# Editing an antibody against tail protein X

The target was bacterial tail protein X: MIIIASDNDRLDYLVYKHLKSLDNFSLVLELNPHLITKTHLDAGDKVYLPDIAPNIKQESKSKTLW

The starting antibody Fv, with heavy (H:) and light (L:) chains each numbered sequentially, was: VH: QVQLQQPGAELVRPGASVKLSCKASGYTSTNFAVNWFKQRPDQGLEWIGRIMTQDGETHYNQKFKDKAILTVDRSSSTAYMQLSSLTSEDSAVYYCTRIEPSFRTTKYYDYWGQGTSVTVSS VL: DVVMTQTPLSLPVSLGDQASISCRSSQTLEIYGGYAILHWYLQKPGQSPKLLIYKVSDRASGVPDRFSGSGSGTDFTLKISRVEAEDLGVYFCSQLIGPPRTFGGGTKLEIK

Predicted starting complex, target first:
């Protein structure tokens, strides 16, 4: 997936927000060589994230309702 | 399994251009990078650049910016690298690679083509 | 460019020996307060390179546990606890921190 950064975003926060972990952060750096040296991203920077399922331990407890 | 198919050899004349192919098979994701590398026997590995298959965006090693052009044809799952103005310094093995993440771990797979040997001679 | 210096260039061993390969970078490979991005590849004779170790110490899928990586900052080490015939070839370290990606010059692991 492709994410468009806002000004002053941090790459590690965007990765966590979208992938729910930092387990694949090294892969994200390999996909985004244009971002590796940026402490904070610029508005409009493209961030390429892998299409992977979140690593979530599930309790099969439903839900509420509505 | 992902497999990357590259032609084994290309013989070309100085000053010409060549277009190297890298065809992916066994893959279902549309969101990955193809990287290209140059290997000469006594000079090791050099990264040429990367192309994203989803949108065709490229990022080049500055050294190769005027030498190589990376493209992708999504309909045939094939990435291409065109090398221009060939000299003997361009004689090398050229690899395409791609990276595929593991879905439930931090492991990932780094797939390499078998390489194309480019020989530039008169 | 980040220069990657490998030592030794050639490492003759007997089967069953421990082997140790050093990789030094011209600048720190640690970013974001602790992530170090250094990979190791093995290229066997007549084959393309294959990922062996990623992120300093993580083994790629299918890599035996006799391979271990360690290091931080600018100094990194690959160890093989008991060399087998299938381990022979050229080992490369690689960094992704300074564009462009760069590789060490290689270490040839060979029989004495």
């Amino acid at each position: 997936m492709i994410i468009i950064a806002s000004d002053n975003d941090r790459l590690d926060y965007l990765v966590y927000k979208h992938l729910k972990s930092l387990d694949n952060f090294s892969l994200v750096l390999e996909l985004n060589p244009h971002l590796i040296t940026k402490t904070h991203l610029d508005a409009g920077d493209k961030v390429y994230l892998p299409d992977i399922a979140p690593n979530i331990k599930q309790e099969s407890k439903s839900k509420t309702l509505w | 399994q992902v497999q990357l198919q590259q032609p084994g050899a290309e013989l070309v004349r100085p000053g010409a251009s060549v277009k190297l192919s890298c065809k992916a098979s066994g893959y279902t994701s549309t969101n990955f990078a193809v990287n290209w590398f140059k290997q000469r026997p006594d000079q090791g590995l050099e990264w040429i650049g990367r192309i994203m298959t989803q949108d065709g965006e490229t990022h080049y090693n500055q050294k190769f910016k005027d030498k190589a052009i990376l493209t992708v044809d999504r309909s045939s799952s094939t990435a291409y690298m065109q090398l221009s103005s060939l000299t003997s310094e361009d004689s090398a093995v050229y690899y395409c690679t791609r990276i595929e993440p593991s879905f439930r771990t931090t492991k990932y797979y780094d797939y390499w083509g078998q390489g194309t040997s480019v020989t530039v001679s008169s | 460019d980040v220069v990657m210096t490998q030592t030794p260039l050639s490492l003759p061993v007997s089967l069953g020996d421990q082997a140790s390969i050093s990789c030094r970078s011209s600048q720190t490979l640690e970013i974001y307060g602790g992530y170090a991005i250094l990979h190791w590849y093995l290229q066997k004779p007549g084959q393309s390179p294959k990922l062996l170790i990623y992120k300093v110490s993580d083994r790629a899928s299918g890599v035996p546990d006799r391979f271990s990586g360690s290091g931080s900052g600018t100094d990194f080490t690959l160890k093989i606890s008991r060399v087998e015939a299938e381990d022979l070839g050229v080992y490369f370290c690689s960094q992704l921190i300074g564009p462009p990606r760069t590789f060490g010059g290689g270490t040839k692991l060979e029989i004495k």

All structures, and all judgments of whether binding rose, fell or held, were computed rather than measured.

## 1. L:Ile31

The first mutant changed L:isoleucine 31 to threonine, in CDR-L1, where isoleucine lay against target Leu29 (unprefixed residues are the target's throughout). Against the starting design, the current lead, it likely lost on binding. Threonine made no lasting contact, suggesting that a smaller, polar side chain suited this hydrophobic spot poorly.

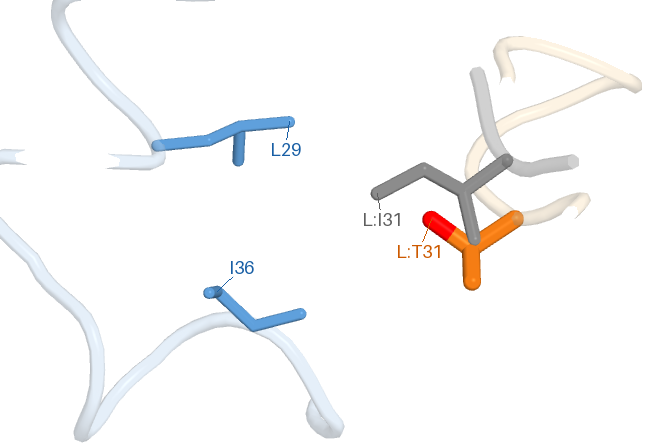
L:isoleucine 31 to threonine near Leu29 and Ile36, with the old side chain gray, the new orange and target residues blue. Here and below, any dashes link polar atoms that lie close in one sampled model; some don't hold up in repeat predictions, and the text doesn't count them.

## 2. H:Met52

In CDR-H2, where methionine touched Leu31 and Tyr48, the edit was H:methionine 52 to phenylalanine. The mutant was predicted to bind more tightly and became the current lead. Phenylalanine kept only Tyr48, perhaps benefiting from contact between aromatic rings. The antibody also resettled: H:Arg50 lost a hydrogen bond, while H:Pro101 reached Leu31 and the H:Phe103 backbone bonded to Asn24.

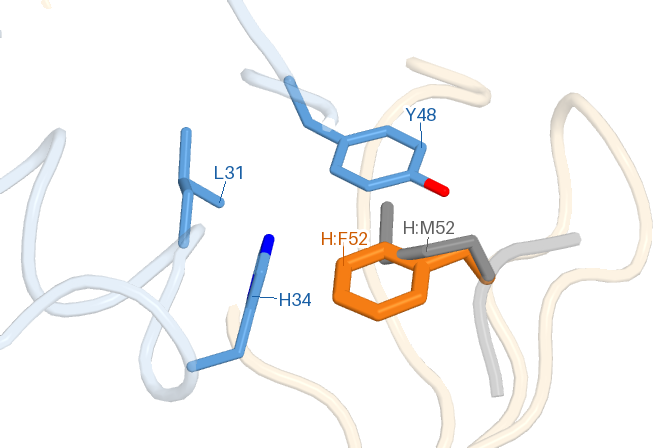
H:methionine 52 to phenylalanine beside Leu31, His34 and Tyr48.

## 3. H:Phe103

Besides that backbone bond, this CDR-H3 residue contacted Asn24, Leu27, Leu31 and Pro50. With H:phenylalanine 103 to leucine in place, predicted binding fell. The antibody moved and leucine held none of these contacts, so the broad ring probably mattered beyond hydrophobicity alone.

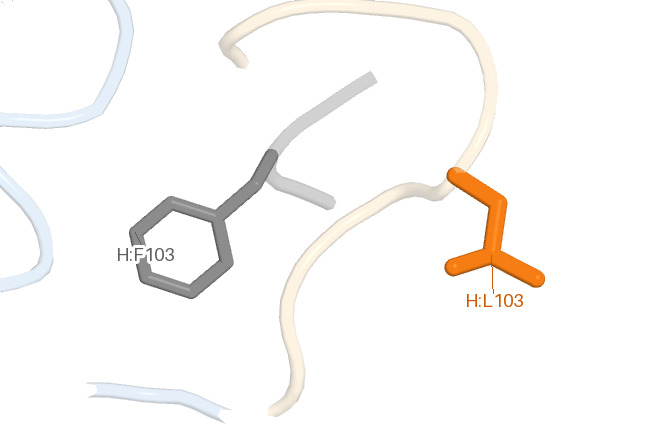
H:phenylalanine 103 to leucine, with the old binder overlaid on the new pose and no target residue close enough to draw.

## 4. H:Asn31 and H:Ser102

This mutant combined H:asparagine 31 to glutamine with H:serine 102 to threonine. The CDR-H1 asparagine hydrogen-bonded to the Leu49 backbone; the CDR-H3 serine grazed Asn24 and Leu27. Together, the edits severely impaired modelled binding. Glutamine lost the bond, threonine stayed marginal, and the antibody shifted. The longer amide may have been misplaced, though neither edit was tested alone.

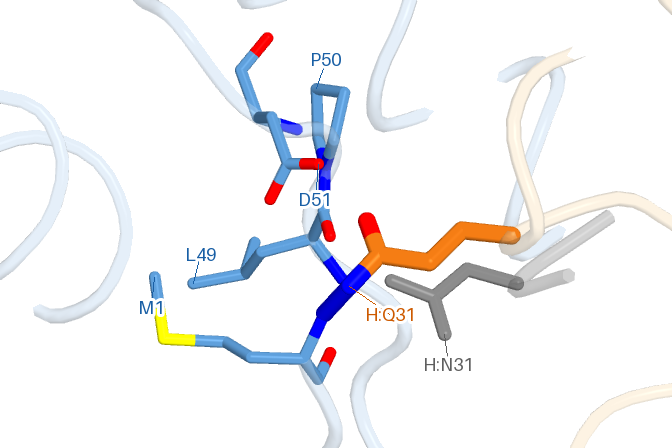
H:asparagine 31 to glutamine near Leu49, Pro50 and Asp51, with the old binder overlaid on the new pose.

## 5. H:Phe32

The edit H:phenylalanine 32 to tyrosine altered a CDR-H1 ring resting on Leu31. Binding was expected to decrease relative to the current lead. Both this position and H:Phe103 lost Leu31, suggesting that the added hydroxyl disturbed a shared nonpolar patch.

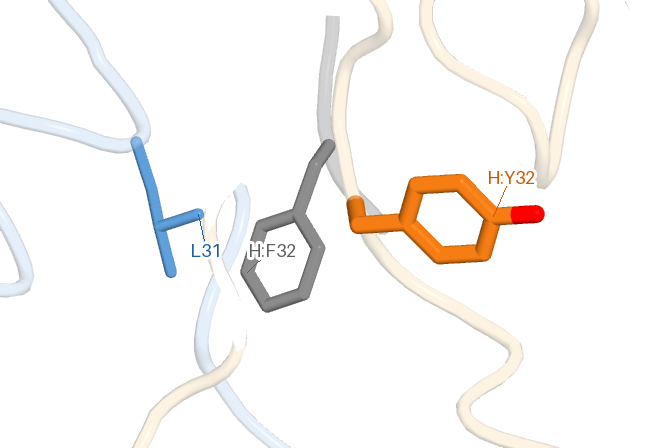
H:phenylalanine 32 to tyrosine beside Leu31.

## 6. H:Ser102

Next came H:serine 102 to tyrosine, at the position that brushed Asn24 and Leu27. The predicted result was a large loss. Tyrosine found no stable partner, the antibody moved, and both neighbours suffered: H:Pro101 lost Leu31 and H:Phe103 lost Asn24. The bulky ring probably disrupted the loop's fit.

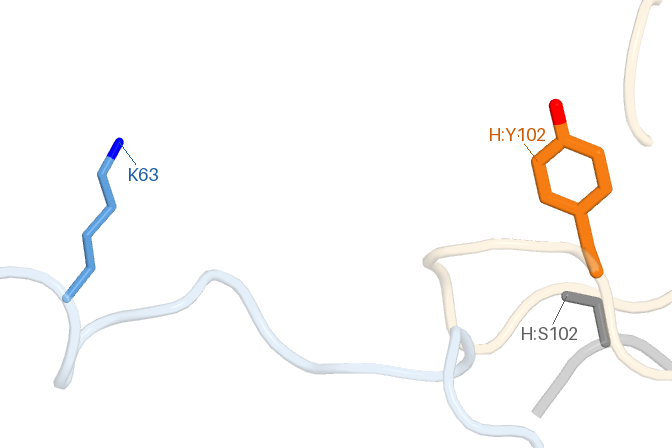
H:serine 102 to tyrosine near Lys63.

## 7. H:Phe52 and L:Tyr32

Two edits were paired, H:phenylalanine 52 to glycine and L:tyrosine 32 to asparagine. The former ring touched Tyr48; the latter, in CDR-L1, touched Phe25 and Thr39. Against the current lead, the mutant likely lost heavily on binding. No reliable bound arrangement emerged, so new contacts could not be assigned. Removing two aromatic supports was a plausible cause.

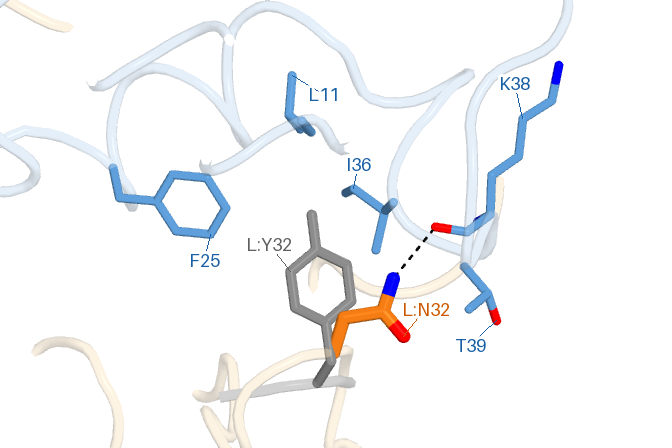
L:tyrosine 32 to asparagine near Phe25, Lys38 and Thr39.

## 8. H:Ile99

The edit H:isoleucine 99 to valine shortened a CDR-H3 residue that only grazed Glu30. The mutant was predicted to bind more loosely. Valine brushed Leu31 instead, and these faint contacts did not explain the loss.

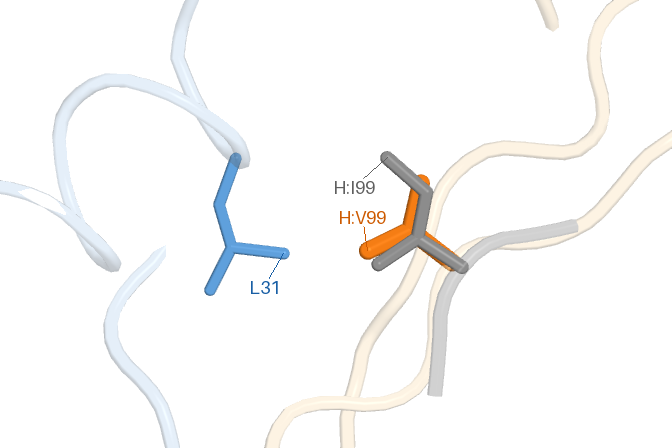
H:isoleucine 99 to valine near Leu31, with the old binder overlaid on the new pose.

## 9. H:Arg104 and L:Tyr32

This mutant joined H:arginine 104 to leucine with L:tyrosine 32 to serine. The CDR-H3 arginine had no regular partner, whereas tyrosine met Phe25 and Thr39. With both in place, predicted binding fell sharply. Leucine remained unengaged, serine merely skimmed Thr39, and H:Phe103 lost Leu31 and its Asn24 bond. Either the missing ring or an altered CDR-H3 could have been responsible.

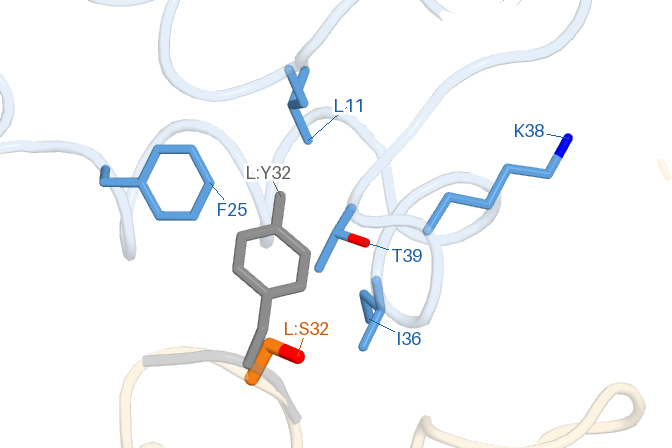
L:tyrosine 32 to serine near Phe25, Lys38 and Thr39.

## 10. H:Asn31

The residue bonded to the Leu49 backbone was changed again, H:asparagine 31 to phenylalanine. This edit greatly impaired modelled binding. The ring reached Pro50 but could not replace the hydrogen bond, and H:Phe103 lost Leu27. Together with the glutamine mutant, this suggested a need for a short, precisely placed polar group.

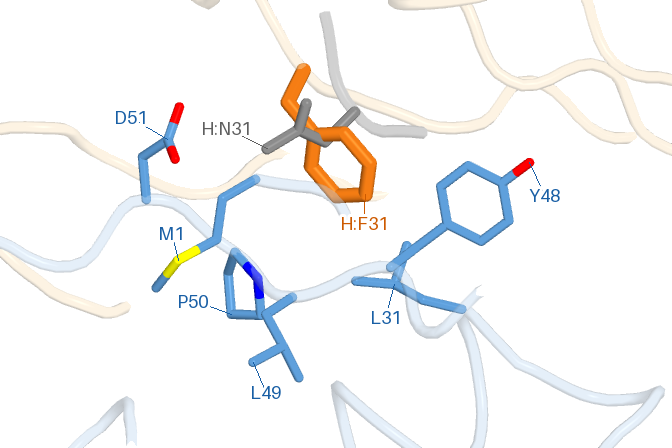
H:asparagine 31 to phenylalanine near Tyr48, Leu49, Pro50 and Asp51.

## 11. L:Tyr35

In CDR-L1, L:tyrosine 35 to threonine replaced a ring lying against Ser26. Binding was expected to decline from that of the current lead. Threonine was apparently too short to reach the target helix, and H:Pro101 also lost Leu31.

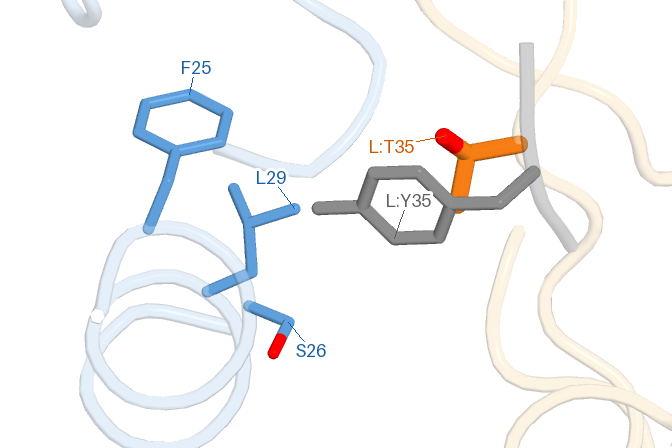
L:tyrosine 35 to threonine near Phe25, Ser26 and Leu29.

## 12. H:Asp55 and H:His59

CDR-H2 received H:aspartate 55 to tyrosine and H:histidine 59 to threonine. Aspartate formed a salt bridge with Lys46, hydrogen-bonded to Tyr48 and touched Ile2; histidine met His34. The computed verdict on binding was a large loss, with no dependable placement of the antibody. Removing the charge opposite Lys46 was a plausible cause, but the edits were not separated.

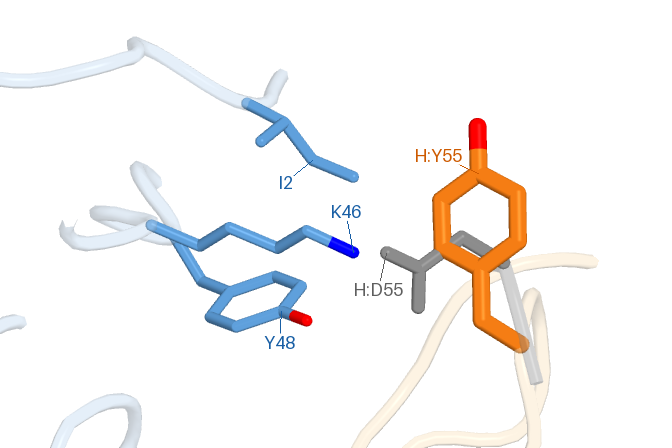
H:aspartate 55 to tyrosine near Ile2, Lys46 and Tyr48.

## 13. H:Phe103

The edit H:phenylalanine 103 to serine removed the ring touching Asn24, Leu27, Leu31 and Pro50. Against the current lead, it likely lost on binding. The antibody repositioned and serine sat disengaged, as leucine had. New contacts with Glu30 and Ile52 elsewhere apparently could not replace the ring's coverage.

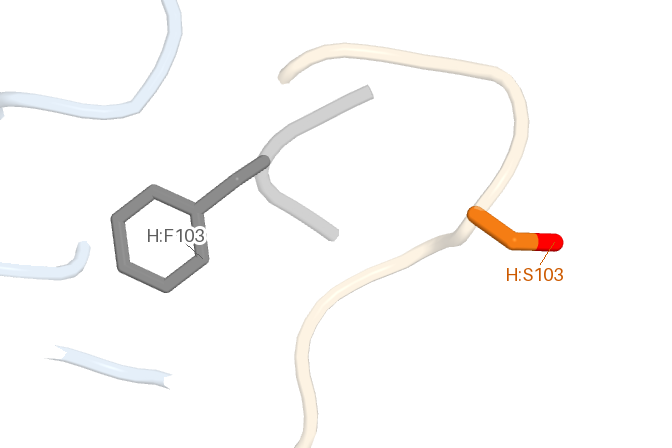
H:phenylalanine 103 to serine, with the old binder overlaid on the new pose and no target residue within drawing range.

## 14. H:Ser102 and L:Ile31

This mutant combined H:serine 102 to asparagine with L:isoleucine 31 to valine. Serine grazed Asn24 and Leu27, while isoleucine now only brushed Leu29 and Ile36. The mutant was predicted to bind more tightly and became the current lead. Asparagine remained peripheral, valine settled against Ile36, and L:Tyr35 gained Phe25. Valine, shaped like the earlier threonine but nonpolar, may have fitted this surface better, although neither edit could be credited alone.

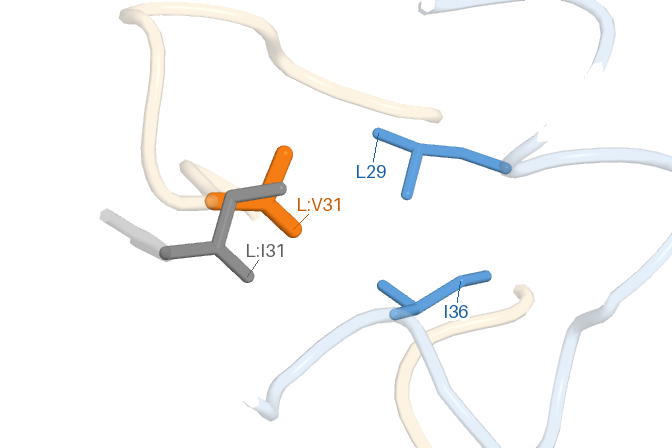
L:isoleucine 31 to valine beside Leu29 and Ile36.

## 15. H:Phe103

The edit H:phenylalanine 103 to leucine was repeated in the new lead, where the ring also reached Leu19. With it in place, predicted binding fell. Leucine kept Asn24, including the backbone bond, and Pro50, but lost Leu19, Leu27 and Leu31. The ring's reach across these leucines therefore seemed important.

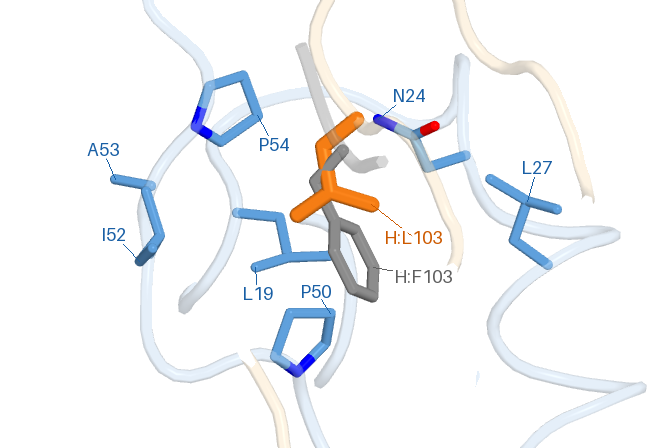
H:phenylalanine 103 to leucine near Leu19, Asn24, Leu27 and Pro50.

## 16. H:Pro101

In CDR-H3, H:proline 101 to leucine replaced a residue resting on Leu27 and Leu31. The edit impaired modelled binding. Leucine kept both partners, so direct contacts did not explain this. H:Thr106 rearranged and H:Phe52 lost His34; proline's rigidity may have helped to shape the loop.

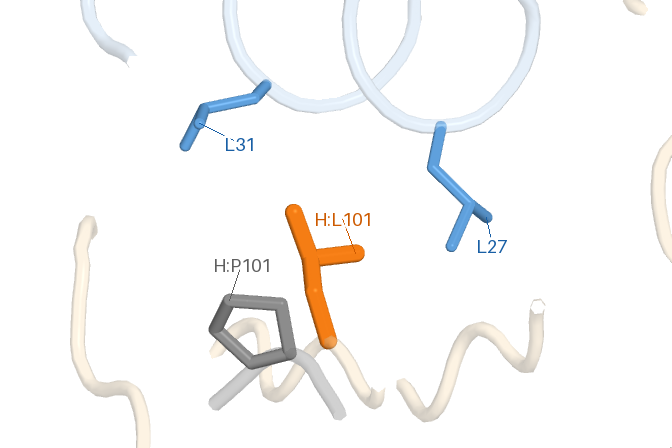
H:proline 101 to leucine beside Leu27 and Leu31.

## 17. H:Thr106 and L:Ile37

Here H:threonine 106 to serine accompanied L:isoleucine 37 to leucine. The CDR-H3 threonine touched Asp23 and Asn24; the CDR-L1 isoleucine skimmed Glu30 and Ile36. Binding was expected to stay about level with the current lead, which was retained. Serine traded its packing for a hydrogen bond to Asn24, and leucine engaged both partners more closely while L:Leu96 lost Ile36. These exchanges may have cancelled out.

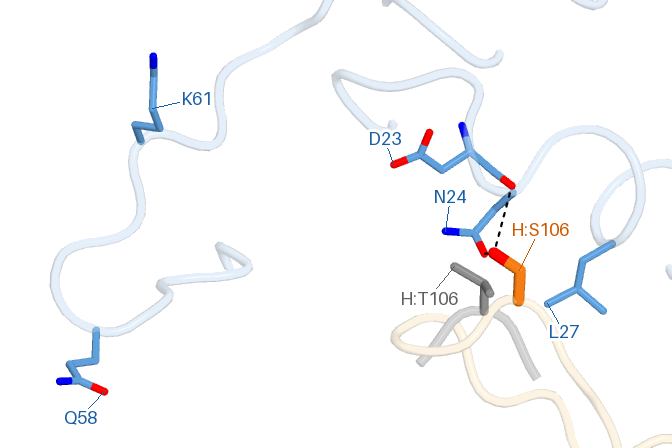
H:threonine 106 to serine near Asp23, Asn24 and Leu27.

## 18. H:Pro101 and H:Phe103

This mutant united H:proline 101 to leucine and H:phenylalanine 103 to leucine, whose original residues shared Leu27 and Leu31. The predicted result was a loss, as for each edit alone. H:Leu101 kept both partners, but H:Leu103 held only Asn24 and Pro50, and H:Tyr108 lost Leu27 as the antibody shifted. Neither leucine appeared to compensate for the other.

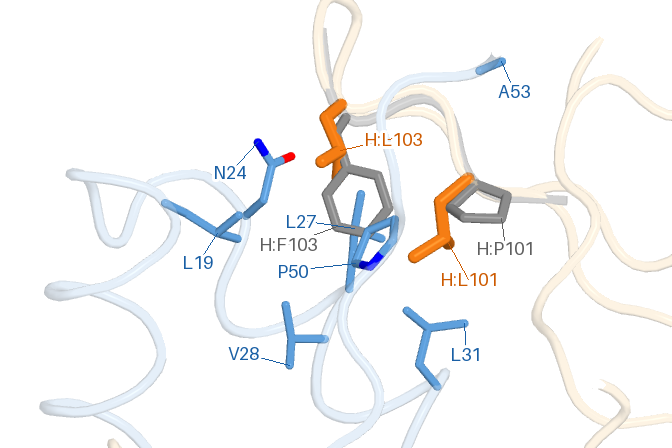
H:proline 101 to leucine and H:phenylalanine 103 to leucine near Asn24, Leu27, Leu31 and Pro50.

## What the target wants from a binder

The best design was mutant 14, carrying H:methionine 52 to phenylalanine, H:serine 102 to asparagine and L:isoleucine 31 to valine. It was predicted to bind far better than the start, with moderate confidence in its interface.

Its sequence was: VH: QVQLQQPGAELVRPGASVKLSCKASGYTSTNFAVNWFKQRPDQGLEWIGRIFTQDGETHYNQKFKDKAILTVDRSSSTAYMQLSSLTSEDSAVYYCTRIEPNFRTTKYYDYWGQGTSVTVSS VL: DVVMTQTPLSLPVSLGDQASISCRSSQTLEVYGGYAILHWYLQKPGQSPKLLIYKVSDRASGVPDRFSGSGSGTDFTLKISRVEAEDLGVYFCSQLIGPPRTFGGGTKLEIK

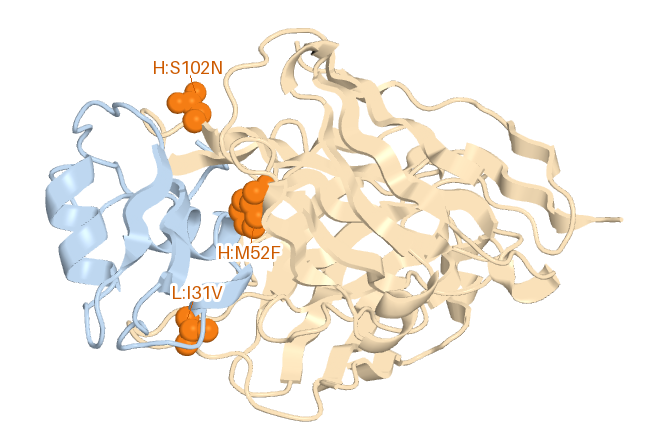
The final complex, with the target pale blue, the binder pale orange and the changed side chains as orange spheres.

The predictions favored nonpolar coverage of Leu27, Leu31 and Pro50 by H:Phe32, H:Ile99, H:Pro101 and H:Phe103. They also favored aromatic rings at H:52, facing Tyr48, and at L:32 and L:35, around Phe25. A small nonpolar residue at L:31 appeared to suit Ile36, alongside a modest polar one at H:102.

Polar contacts in the favored model included H:Asn31 with the Leu49 backbone, H:Asp55 and H:Glu57 with Lys46, and H:Tyr108 and L:His39 with Glu30. Of these, only H:Asn31 was tested alone.

The predictions argued against shrinking the interface rings, adding hydroxyls at H:32 or L:31, enlarging H:Asn31, placing a bulky ring at H:102, or giving up the proline at H:101.